Biochemist: The most distinctive residue of this site is a loop lysine, at the position where lipoyl domains usually carry their cofactor.

The target is a lipoyl-binding domain-containing protein from Micrococcales: MDVILTKELLGDDEEADLGEWLVEDGSTVTEGQAIASLETSKLVSELVAPAAGVITFKKEEGDLVELDEVIATIA

The starting binder is an antibody Fv: VH: QVQLVQSGAEVKKPGASVKVSCKASGYTFEDHYLHWVRQAPGQGLEWMGRIDPYSGIAKYAPRLQDRVTMTRDTSTSTVYMELSSLRSEDTAVYYCARLRIKGESYWGQGTTVTVSS VL: DVVMTQSPLSLPVTLGQPASISCKSSQSLLGSSGKNALNWFQQRPGQSPRRLIYEASNRVSGVPDRFSGSGSGTDFTLKISRVEAEDVGVYYCMQTLQTPFTFGQGTRLEIK

Structural biologist: All structures and effects here come from computation, not experiment. HC and LC mark the binder's heavy and light chains, each numbered sequentially.

Biochemist: HC D31, in CDR-H1, forms a salt bridge with target K58. Is HC D31->N expected to enhance or reduce affinity?

Structural biologist: To reduce it greatly, so the start remains the running best. The mutant cannot be placed reliably on the target, which leaves the cause open.

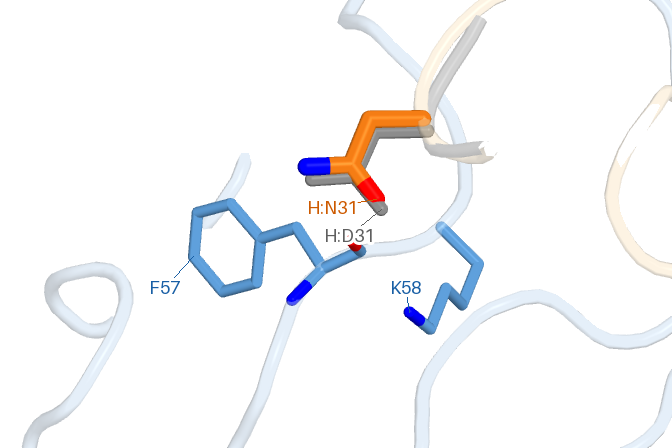
HC D31->N on the earlier pose, with the old side chain gray, the new one orange and target F57 and K58 blue. In every panel, a dashed line is a polar contact in that particular model; the text counts only contacts that most of the models share.

Biochemist: HC Y54, in CDR-H2, hydrogen-bonds to target D2 and rests against K58 and V70. LC S32, in CDR-L1, bonds to target E39 and the T40 backbone and touches L43. Would HC Y54->N with LC S32->G bind less well than the running best?

Structural biologist: Yes, far less well in the prediction, with no trustworthy pose. Losing the ring may cost packing, and glycine may loosen the loop, but their effects cannot be separated.

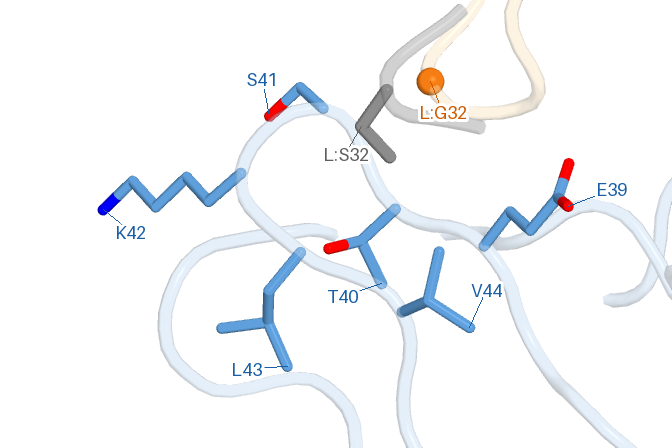
LC S32->G beside target E39 through V44.

Biochemist: LC A37, in CDR-L1, makes no lasting contact. Is LC A37->Y bad news for binding?

Structural biologist: No, it is predicted to be good news, and becomes the running best. Tyrosine lies against target D17 and E39 and hydrogen-bonds to both, probably spanning a gap that alanine cannot. CDR-H3 also gains contacts, though HC Y33 and LC S32 give up some hydrogen bonding.

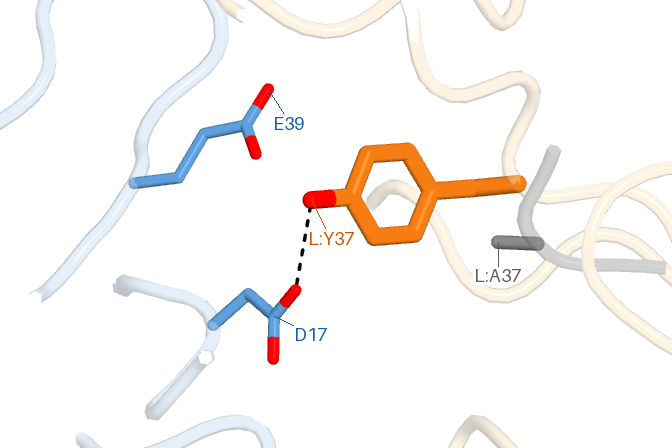
LC A37->Y with target D17 and E39.

Biochemist: Nearby LC K35 forms salt bridges with those same acids. Should LC K35->N with LC Y37->R raise or lower affinity?

Structural biologist: It is expected to lower it sharply. Arginine pairs with target D17, but asparagine makes no stable contact, and neither holds target E39. Thinner coverage of this acidic pair may explain the loss.

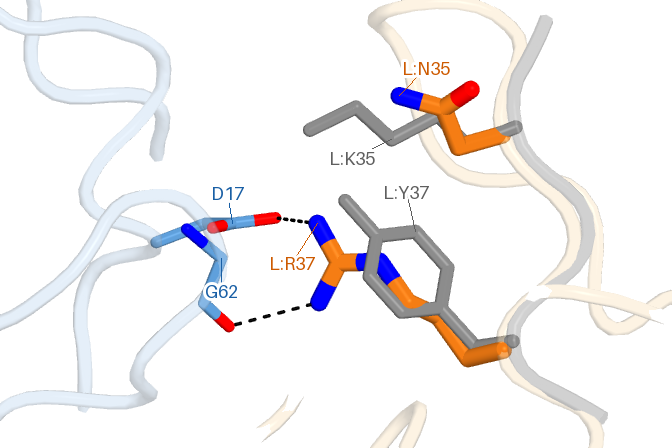
LC Y37->R and LC K35->N with target D17 and G62.

Biochemist: Would LC Y37->I alone, replacing the ring against target D17 and E39, weaken binding?

Structural biologist: Yes, predicted binding is much weaker, and no reliable pose emerges. Isoleucine cannot hydrogen-bond through its side chain, which suggests that hydrophobic bulk is not enough here.

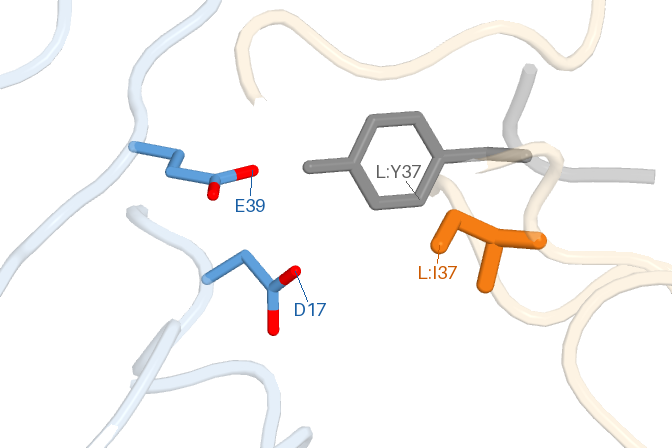
LC Y37->I with target D17 and E39.

Biochemist: In CDR-H2, HC D52 pairs with target K59 while sitting near E69, and HC K59 pairs with target E15 and E66. Is HC D52->Y with HC K59->Y bad news?

Structural biologist: Yes, very bad news in the model, which finds no convincing placement. Removing complementary charges is a likely cause, though neither substitution can be blamed alone.

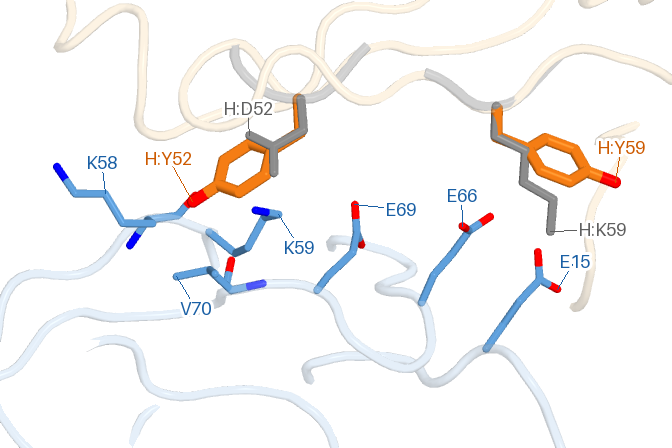
HC D52->Y and HC K59->Y on the earlier pose, with target E15, K59, E66 and E69.

Biochemist: HC Y33, in CDR-H1, lies against target K59, D63 and V65 and bonds to E69. HC R100, in CDR-H3, pairs with target E60, bonds to the E61 backbone and touches G62. Is HC Y33->D with HC R100->L expected to enhance or reduce affinity?

Structural biologist: To reduce it. Aspartate gains a salt bridge to target K59 but sits near D63 and E69, which probably repel it. Leucine only grazes target E60 and D63, without arginine's polar bonds.

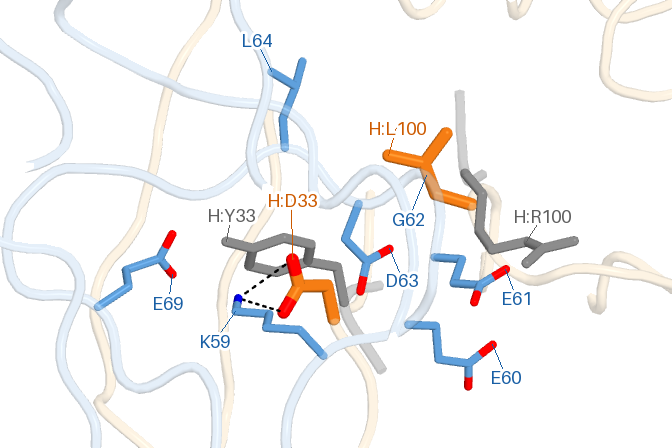
HC Y33->D and HC R100->L with target K59 through L64 and E69.

Biochemist: HC R50, in CDR-H2, pairs with target E66 and bonds to the L64 backbone. HC D31 still pairs with target K58, and now lies near D25. Would HC D31->N with HC R50->K bind less well than the running best?

Structural biologist: No, it is predicted to bind better, and both substitutions are carried forward. Asparagine bonds to the target F57 backbone and removes a like charge near D25. Lysine keeps arginine's bonds and also nestles against target E66, while HC I101 reaches target L64. Either substitution could contribute. Since HC D31->N alone fares badly in the starting design, context seems to matter.

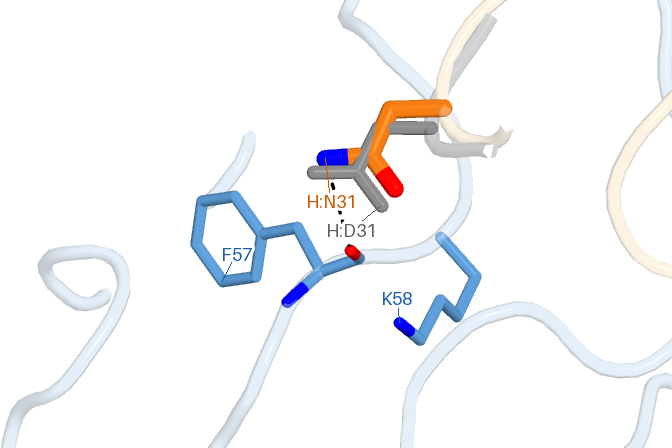
HC D31->N with target F57 and K58.

Biochemist: HC R98, in CDR-H3, forms a salt bridge with target E60, and LC G31, in CDR-L1, just brushes target E39. Is HC R98->N with LC G31->R bad news?

Structural biologist: Yes, the predicted loss is large. The new arginine meets target E39 and the T40 backbone, but LC S32 loses its bond to that backbone, and asparagine lets go of target E60. Those losses plausibly outweigh the gains.

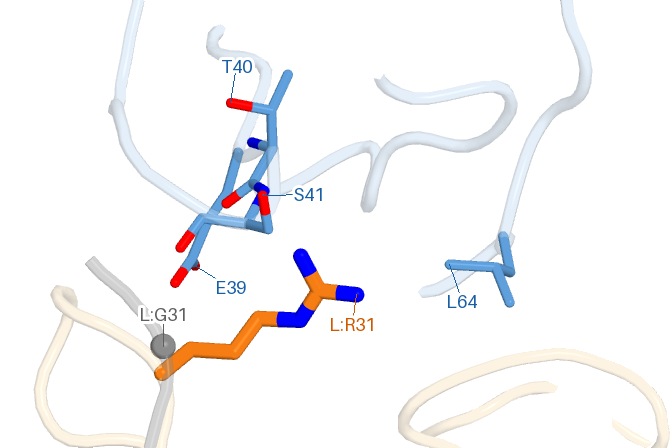
LC G31->R with target E39, T40, S41 and L64.

Biochemist: Suppose LC G31->R, beside target E39, comes instead with HC N31->D, replacing the asparagine bonded to target F57. Should affinity rise or fall?

Structural biologist: It is expected to fall. Aspartate regains target K58, and arginine lies along target E39 through S41, but LC S32 loses its hold on target T40 and L43. In both mutants carrying it, this arginine may disturb its neighbour.

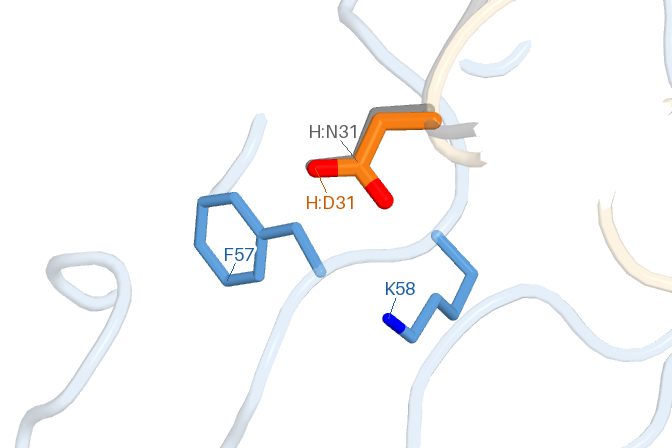
HC N31->D with target F57 and K58.

Biochemist: HC K59 pairs with target E15 and E66, while LC S32 bonds to target E39 and the T40 and L43 backbones and touches K42, that distinctive lysine. Would HC K59->E with LC S32->I bind less well?

Structural biologist: Yes, far less well, as modelled. Glutamate puts negative charge beside target E15 and E66, probably turning attraction into repulsion. Isoleucine fits against target S41 through L43, but without serine's bonds to the target backbone.

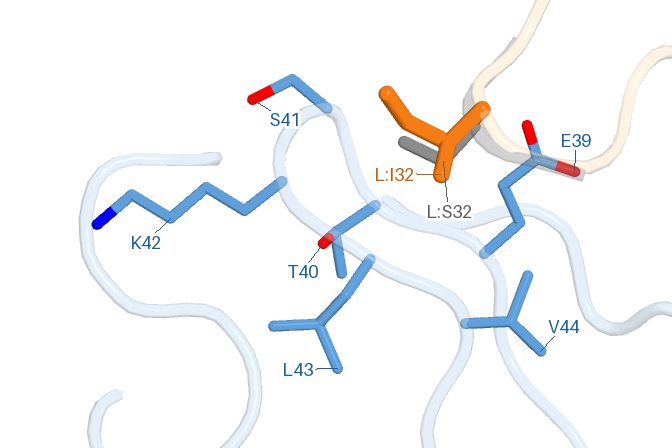
LC S32->I beside target E39 through V44.

Biochemist: HC R100 still holds target E60, E61 and G62, and LC S32 sits against the target's K42 loop. Is HC R100->N with LC S32->A bad news?

Structural biologist: No, predicted binding improves, making this the running best. Asparagine trades the target E60 salt bridge for a hydrogen bond and keeps the E61 and G62 contacts. Alanine bonds through its backbone to target E39 and T40 and touches K42 and L43. Smaller residues may fit more comfortably, but neither earns the credit alone.

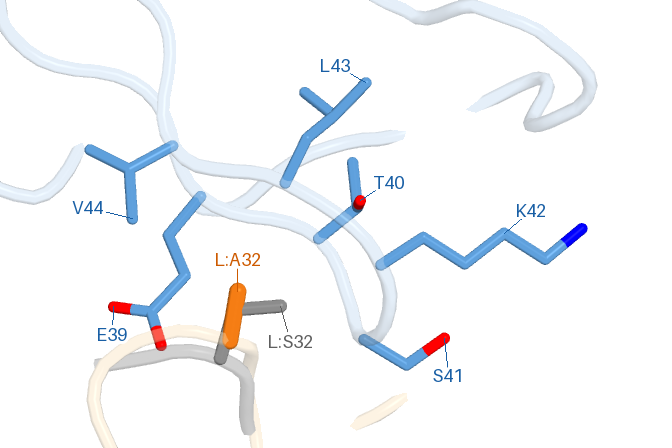
LC S32->A beside target E39 through V44.

Biochemist: HC D52 still pairs with target K59, close to E69. Is HC D52->W expected to enhance or reduce affinity?

Structural biologist: To reduce it greatly. The binder adopts another pose, with tryptophan against target G19, L38, E39 and V44. The original arrangement probably cannot accommodate a large neutral ring in place of the small acid.

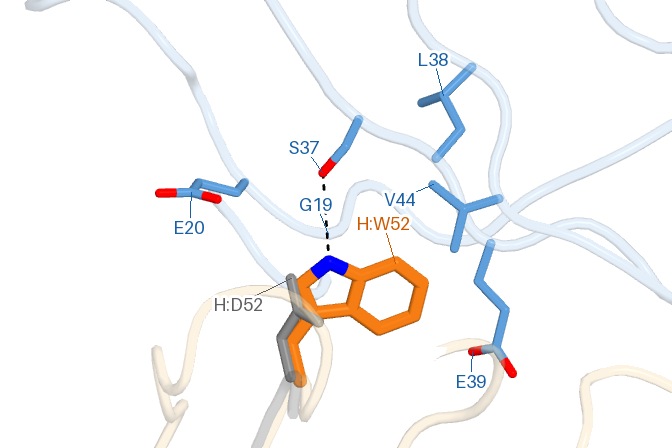
HC D52->W with target G19, L38, E39 and V44.

Biochemist: HC N100 bonds to target E60 and E61, and LC S33, in CDR-L1, to target E39. Would HC N100->Y with LC S33->K bind less well than the running best?

Structural biologist: Yes, much less well in the prediction, and again in a different pose. Tyrosine meets target E39 through S41, while lysine reaches target L67 and D68. The larger side chains may not fit the original sites.

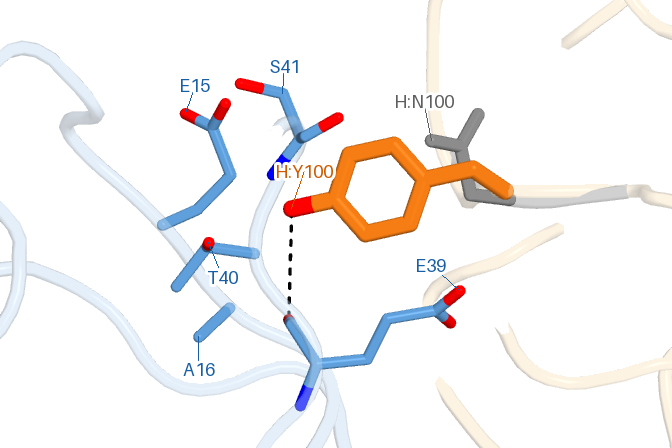
HC N100->Y with target E39, T40 and S41.

Biochemist: Is HC N100->H alone, changing that partner of target E60, E61 and G62, bad news?

Structural biologist: Yes, computed binding is far worse. Histidine finds no lasting contact, suggesting that its ring cannot reproduce the amide's hydrogen-bond geometry.

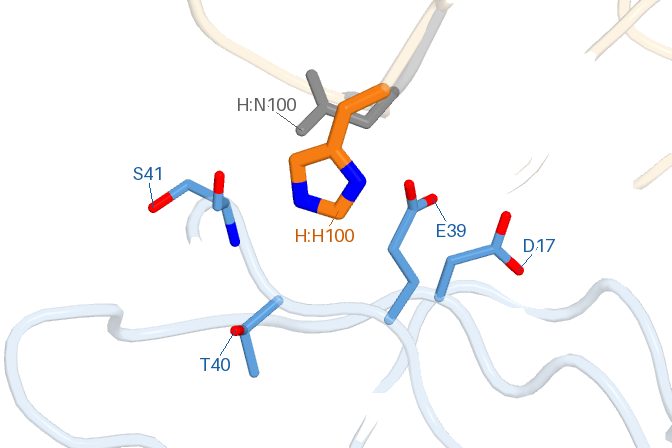
HC N100->H with target D17, E39, T40 and S41.

Biochemist: HC K50 holds target E66 and the L64 backbone, and LC Y37 bonds to target D17 and E39. Should HC K50->V with LC Y37->K raise or lower affinity?

Structural biologist: A steep drop is expected. The new lysine forms salt bridges with target D17 and E39, but valine falls out of contact, and HC N100 loses target E61 and G62. The new bridges apparently cannot compensate.

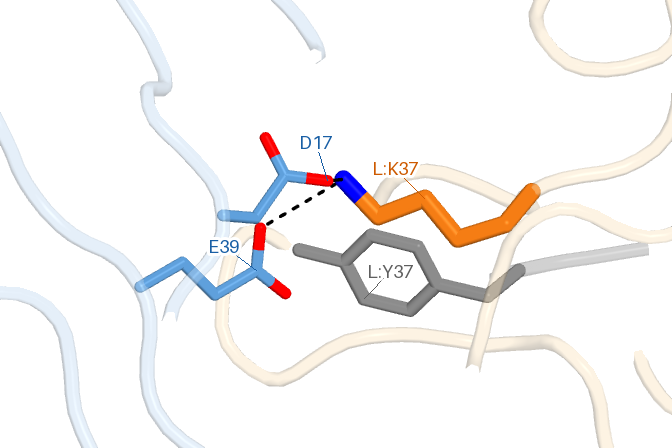
LC Y37->K with target D17 and E39.

Biochemist: Which design is best overall?

Structural biologist: The one combining HC D31->N, HC R50->K, HC R100->N, LC S32->A and LC A37->Y. It is predicted to bind far better than the start, with a confidently modelled interface.

Its sequence is: VH: QVQLVQSGAEVKKPGASVKVSCKASGYTFENHYLHWVRQAPGQGLEWMGKIDPYSGIAKYAPRLQDRVTMTRDTSTSTVYMELSSLRSEDTAVYYCARLNIKGESYWGQGTTVTVSS VL: DVVMTQSPLSLPVTLGQPASISCKSSQSLLGASGKNYLNWFQQRPGQSPRRLIYEASNRVSGVPDRFSGSGSGTDFTLKISRVEAEDVGVYYCMQTLQTPFTFGQGTRLEIK

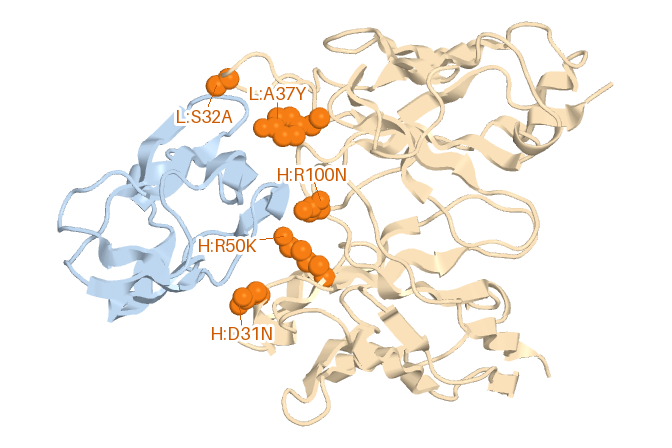
The whole final complex, with the target pale blue, the binder pale orange and side chains that differ from the start as orange spheres.

Biochemist: What does this target want from a binder?

Structural biologist: The predictions favor positive charges facing its acids: HC K50 at target E66, HC K59 at target E15 and E66, HC R98 at target E60, HC K102 at target E61, and LC K35 at target D17 and E39. HC D52 supplies the opposite charge for target K59. Packing comes from HC Y33 and HC Y54, with HC I101 and LC F101 against target L64.

They also favor a hydrogen-bonding tyrosine at LC 37, the only gain traced to a single substitution, and the pairing of a compact amide at HC 100 with alanine at LC 32. They disfavor acids facing the acidic patches, rings at HC 52 or HC 100, and arginine at LC 31, though some of that evidence comes from paired substitutions. Even on this acidic surface, a new salt bridge is not expected to help if established contacts are lost with it.